# Fitting a nanobody to a helical face of an ASCH domain protein

The site on this ASCH domain protein from Jannaschia poses a mixed chemical problem. Alanines and leucine form a nonpolar helical patch, with arginines and acidic residues around it and in the neighbouring loops. A binder has to cover the patch while accommodating charged groups that are costly to strip of water.

Target sequence: MTSLQEIVDANPEAETFRFGDDAARCDAILALVRSGRKTATCEAARHYGPRGDAWPEVGRRDVALDWDGTPALMVETVAVETRRWSEMDEAFVAAQGEFRDLAHWQKVYRPYFAATGGWSDDMKIMCETFRMVEDYAGKAP

Starting nanobody: EVQLVESGGGLVQAGGSLRLSCVASGITSISDVMAWYRQPPGNERDWVATIVDDNTYYADSVKGRFTVSRDNAKNTLYLQMNSLEPEDTATYYCWDLIYDIWGQGTLVTVSS

Predicted complex (target, then binder):
Amino acid sequence: MTSLQEIVDANPEAETFRFGDDAARCDAILALVRSGRKTATCEAARHYGPRGDAWPEVGRRDVALDWDGTPALMVETVAVETRRWSEMDEAFVAAQGEFRDLAHWQKVYRPYFAATGGWSDDMKIMCETFRMVEDYAGKAP
Amino acid sequence: EVQLVESGGGLVQAGGSLRLSCVASGITSISDVMAWYRQPPGNERDWVATIVDDNTYYADSVKGRFTVSRDNAKNTLYLQMNSLEPEDTATYYCWDLIYDIWGQGTLVTVSS
């Protein structure tokens, strides 16, 4: 079992994060990444900057944790772009793996963005494509 | 309205088998990401098994004894439970990640 300390030592720029907002959703999303179904994620662009999270950079590797904090996966950023809400499309939504279609994505994300800083048709969204580069042993859902 | 309904639970003796079903209604097909959880009496809900497309994943406590599968033509998720033990006694729930819905549960009681 590879410890978090070993991973951080080998990857000093890596950040840790969890997918989802509870244990069941975290488990499911990790399975989506392991299967290859999920290769993209997004977040409101206002979340990033000097007082927020670092903007994703192509080639950066970060560690997805399972819900209890054990290292689950290492992912590498493959592409980053900014889109407006109105520019979101079916292809990017399909790559997120968690949604039926664009309409479903909008139904989930519109309330989320409204509750976390405001929603508008022209708001900017960070759109990241990534790949799994390491699977740290299968605490799989 | 989208609903999941579990069935197939009941009383079974240790060493026995049961097959649970989870039928979805209000949608054209069950999602590619489905899971089984269980809640033993007086305890929290525990993960049992997950299916993502063709890949299956199991909790260590059930690996080798339980098999998750689905039949897309019947819009149904299954959990085949073999070599049941008293510790498997629980209410079993199915979960669809995409629709983010849980079934109401089906009780499995394993007697010694």

Every structure and outcome here is a computational prediction, and none has been measured. Residues are numbered sequentially along each chain, without an antibody numbering scheme. Each round modifies the working design, the best so far.

## 1. D32P

The binder's D32, in CDR1, lies against the target's R37 and forms a salt bridge with it. With proline there, the design ranks better and becomes the working design. P32 still touches R37, and the binder's N55 now meets target S35. Proline may restrain the loop enough to outweigh the lost charge pair.

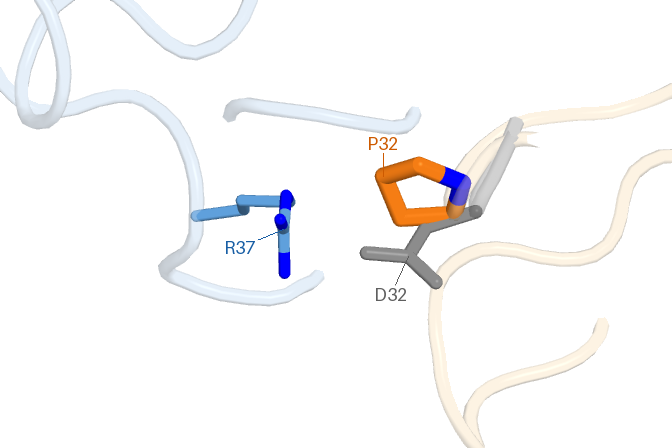
D32P beside target R37, with the old side chain gray, the new one orange and target residues blue. Each close-up shows one of several predicted models, with close polar atoms joined by dashes; the discussion ignores those that don't recur across predictions.

## 2. L97F

In CDR3, L97 rests on the target's R25, A28 and L32. Phenylalanine makes the modelled interaction stronger and is retained. The ring also reaches target I29 and E98, suggesting that it covers the helix more fully.

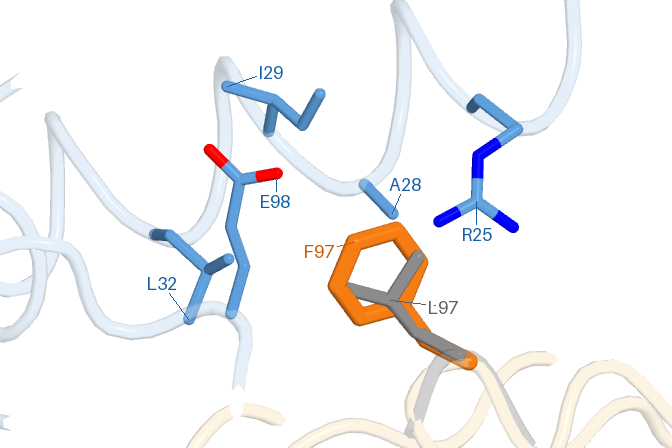
L97F with target R25, A28, I29, L32 and E98.

## 3. D53N, F97I and Y99G

Three binder residues change together: D53, salt-bridged to target R37; F97, on the helical patch; and Y99, against target R100. The variant ranks far worse and is discarded. It has no reliable binding pose, and the loss cannot be assigned to any one replacement.

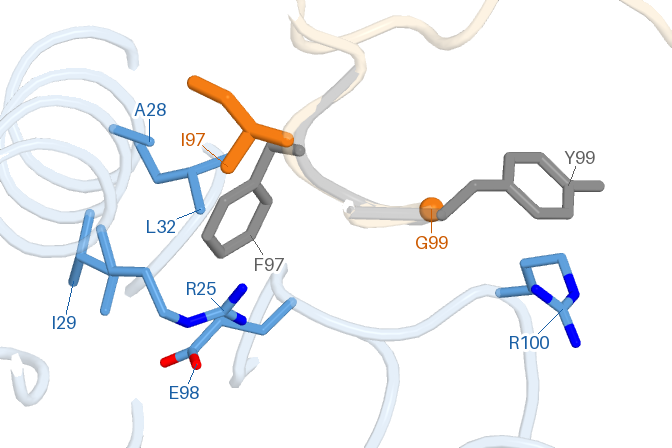
F97I and Y99G laid onto the earlier pose, near target R25, A28, L32 and R100.

## 4. I98F

The binder's I98 touches the target's loop residues E98 and R100. Phenylalanine comes out ahead in the prediction and is carried forward. It adds contact with target F99 and a backbone hydrogen bond to R100. A flat ring plausibly fits this loop better than a branched chain.

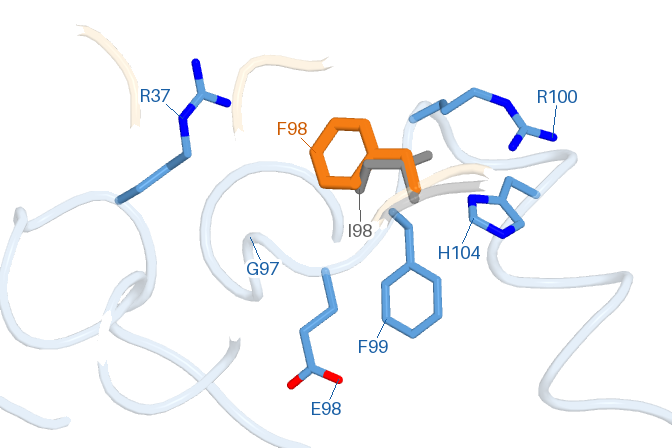
I98F with target E98, F99, R100 and H104.

## 5. V33L

V33 of CDR1 contacts the target's L32. Leucine ranks better and joins the working design. It touches target A28 as well as L32, so its extra length probably fills space over the nonpolar helix.

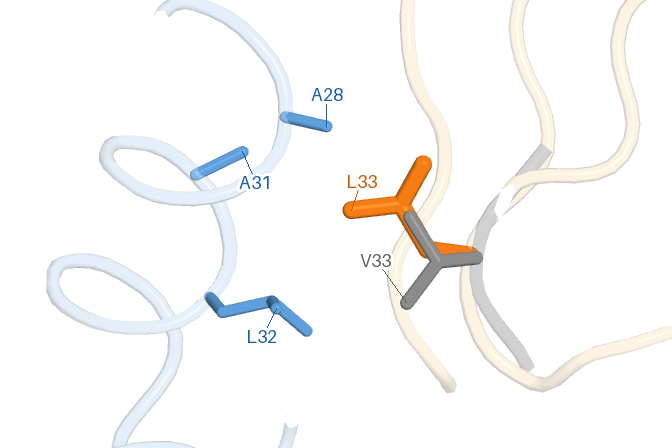
V33L with target A28, A31 and L32.

## 6. Y57S, F97L and D100S

The binder's Y57 lies on target A31 and R34 and hydrogen-bonds to the S35 backbone, F97 covers the helical patch, and D100 grazes target R25. With all three replaced, the modelled interaction gets stronger, and the set is kept.

S57 only brushes target P141. L97 touches target L32 and makes a backbone hydrogen bond to R25, to which S100 also hydrogen-bonds. The binder's S29 gains target R100, while its V52 leaves R37 and its N55 leaves S35. The new bonds may offset the reduced packing, but no single replacement can be credited.

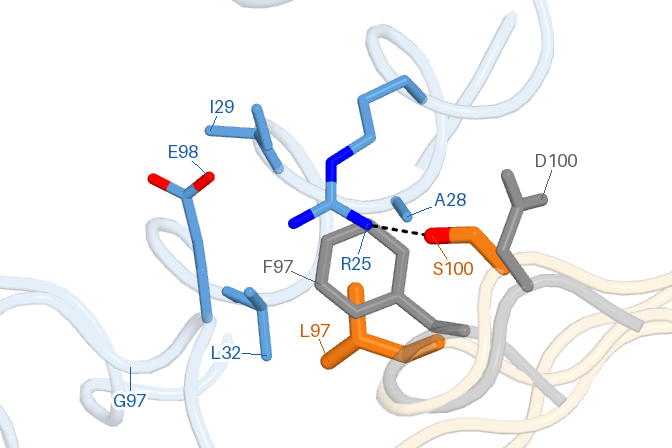
F97L and D100S with target R25, A28, I29, L32 and E98.

## 7. D53R

D53, in CDR2, pairs with the target's R37. Arginine falls far behind in the prediction and is rejected. No dependable pose emerges, probably because like charges now face each other.

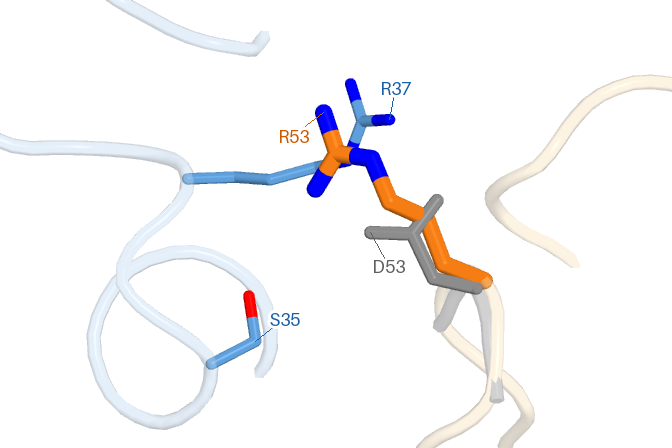
D53R laid onto the earlier pose, beside target S35 and R37.

## 8. F98L

The binder's F98 lies against target E98, F99 and R100, with a backbone hydrogen bond to R100. Leucine ranks far worse, so phenylalanine stays. L98 touches target F99, R100 and H104 but loses E98 and the hydrogen bond. Hydrophobicity alone appears insufficient.

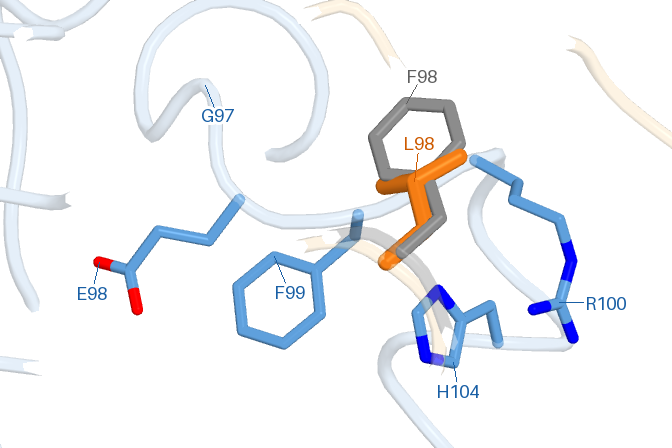
F98L with target E98, F99, R100 and H104.

## 9. F98D

Aspartate next replaces the same ring on the target's E98–R100 loop. The modelled interaction becomes much weaker, and the replacement is dropped. D98 forms a salt bridge with target R100 but leaves E98 and F99, and the binder's S29 and Y99 both lose R100. The charge pair seemingly cannot repay that packing.

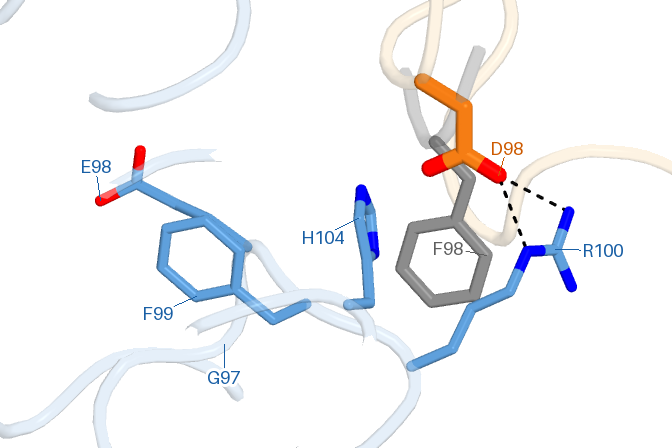
F98D with target E98, F99, R100 and H104.

## 10. W95M

W95 of CDR3 spans the target's A24, R25 and A28. With methionine the design ranks far worse and is set aside. The model cannot place it confidently, which suggests that a flexible chain is a poor substitute for the broad indole ring.

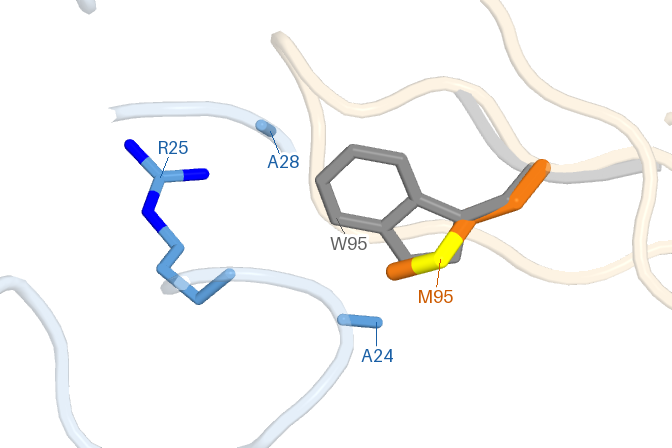
W95M laid onto the earlier pose, beside target A24, R25 and A28.

## 11. F98Y

This replacement adds a hydroxyl to the binder's ring on target E98, F99 and R100. The prediction is essentially level, and F98 remains. Tyrosine keeps those contacts and adds target H104, where its backbone hydrogen bond now goes, while the binder's Y99 loses target R100. The aromatic ring is likely the feature that matters.

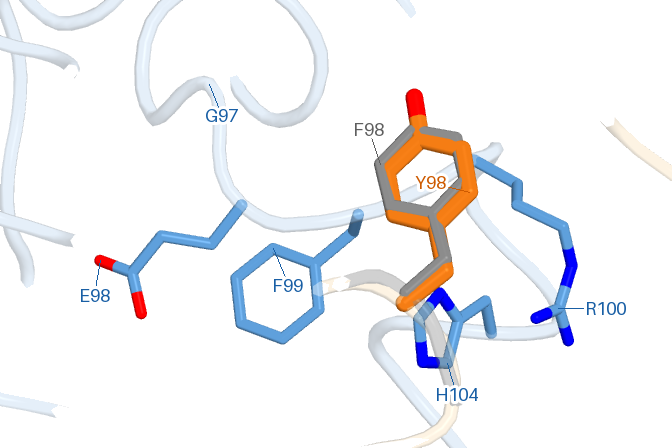
F98Y with target E98, F99, R100 and H104.

## 12. W95K

Lysine takes the place of the tryptophan covering target A24, R25 and A28. It comes out far behind in the prediction and is not adopted. There is no trustworthy pose. As with methionine, losing the ring may suffice, and a positive charge near R25 could add to the cost.

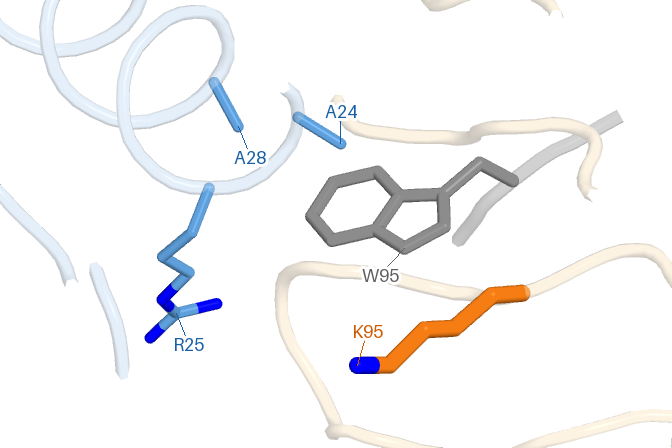
W95K with target A24, R25 and A28.

## 13. D53V

Valine replaces the binder's aspartate that pairs with target R37. The modelled interaction weakens sharply, so D53 is kept. V53 touches R37 without a salt bridge, while the binder's S29 loses target R100 and its L97 loses the hydrogen bond to R25. Taken with D53R, this points to a need for negative charge.

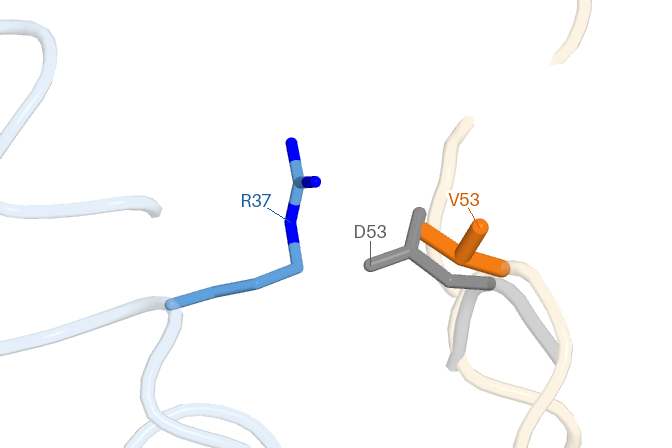
D53V beside target R37.

## 14. L33V

The binder's L33, on target A28 and L32, reverts to valine. The variant ranks worse, and leucine stays. V33 reaches both residues this time, and the binder's P32 and L97 gain target L32 and A28 respectively, but L97 loses its hydrogen bond to R25. The shorter chain may shift how the binder sits.

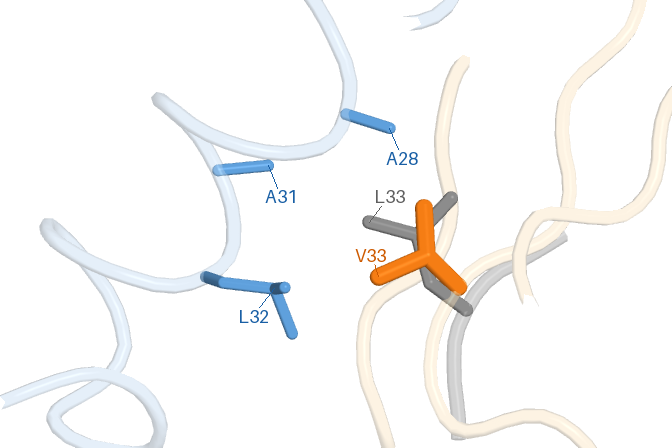
L33V with target A28, A31 and L32.

## 15. P32D

The binder's P32, against target R37, returns to aspartate. This comes out far behind in the prediction and is abandoned. No convincing pose is found, although the starting design accommodated D32. The later replacements may depend on a loop shape that proline maintains.

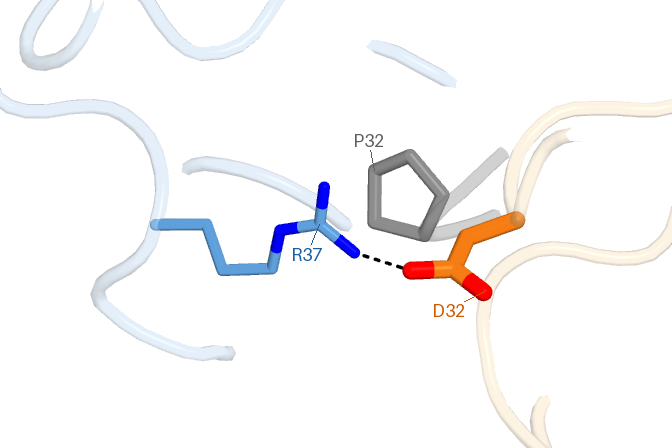
P32D beside target R37.

## 16. L33E

Glutamate replaces the binder's leucine over target A28 and L32. The design ranks far worse and is discarded. Its pose is unresolved, consistent with the cost of burying a carboxylate against nonpolar side chains.

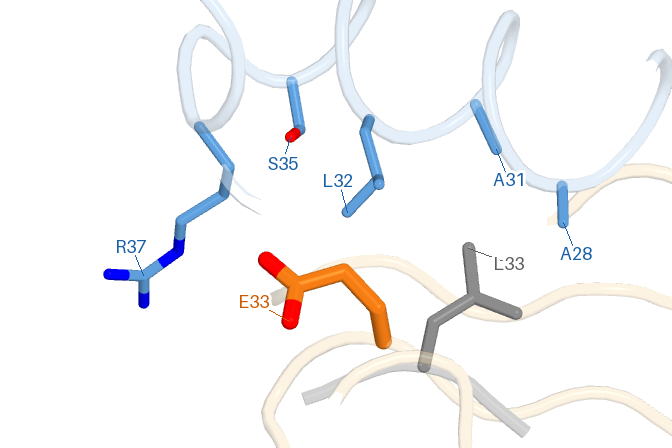
L33E with target A28, A31, L32, S35 and R37.

## 17. T50N

T50, in CDR2, makes only glancing contact with the target's A31. Asparagine gives a weaker modelled interaction, so threonine is retained. N50 touches A31 just as lightly, and the contacts do not explain the decline.

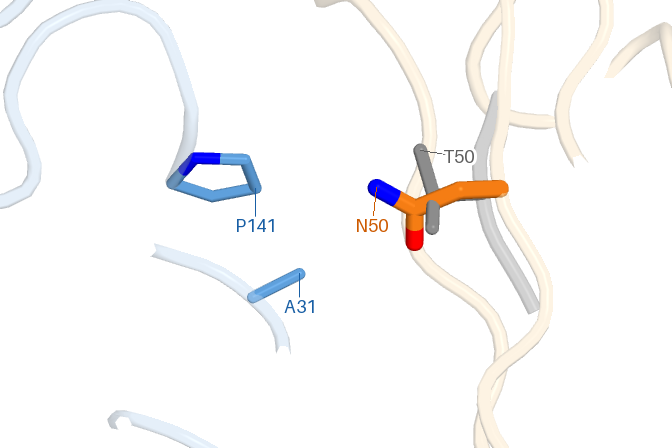
T50N with target A31 and P141.

## 18. L33F

Phenylalanine replaces the binder's L33 on target A28 and L32. It ranks far worse, leaving the working design unchanged. The ring touches target D27, A28 and A31 but misses L32, while the binder's S29 loses target R100 and its L97 loses the bond to R25. It is probably too bulky for leucine's space.

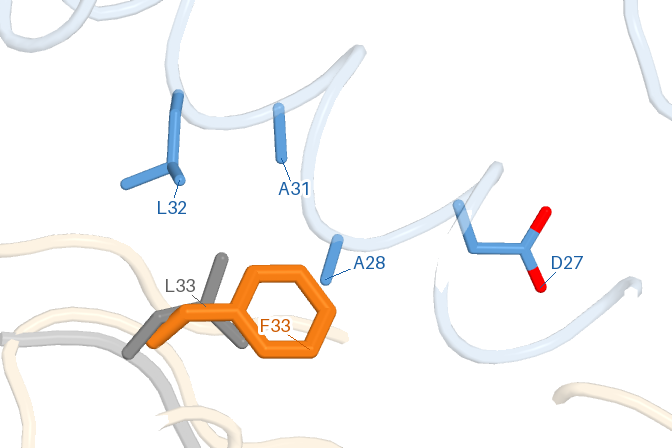
L33F with target D27, A28, A31 and L32.

## What the predictions favor

The best design is the one from round 6, carrying D32P, V33L, Y57S, I98F and D100S, with position 97 back at leucine. It ranks far better than the start, and its interface is predicted with confidence.

Final nanobody: EVQLVESGGGLVQAGGSLRLSCVASGITSISPLMAWYRQPPGNERDWVATIVDDNTSYADSVKGRFTVSRDNAKNTLYLQMNSLEPEDTATYYCWDLFYSIWGQGTLVTVSS

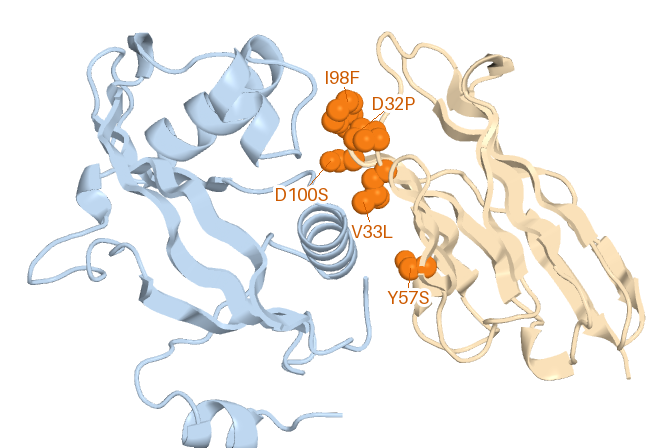
The final complex, with the target pale blue, the binder pale orange and side chains that differ from the start as orange spheres.

On the target's helix, the predictions favor well-fitted nonpolar side chains: tryptophan at binder position 95 over A24, R25 and A28, and leucine at 33 over A28 and L32. At the target's R37, they favor aspartate at binder position 53 and proline at 32. Along the target's E98–R100 loop, they favor an aromatic ring at binder position 98, either phenylalanine or tyrosine. The binder's L97 and S100 hydrogen-bond to target R25, although their benefit is seen only in combination with S57.

The replacements to avoid are flexible chains at binder position 95, smaller, bulkier or acidic residues at 33, nonpolar or positive residues at 53, and asparagine at 50. A nearby arginine is not reason enough for an acid: aspartate is favored at 53 but does poorly at 32 and 98, where shape appears to matter more.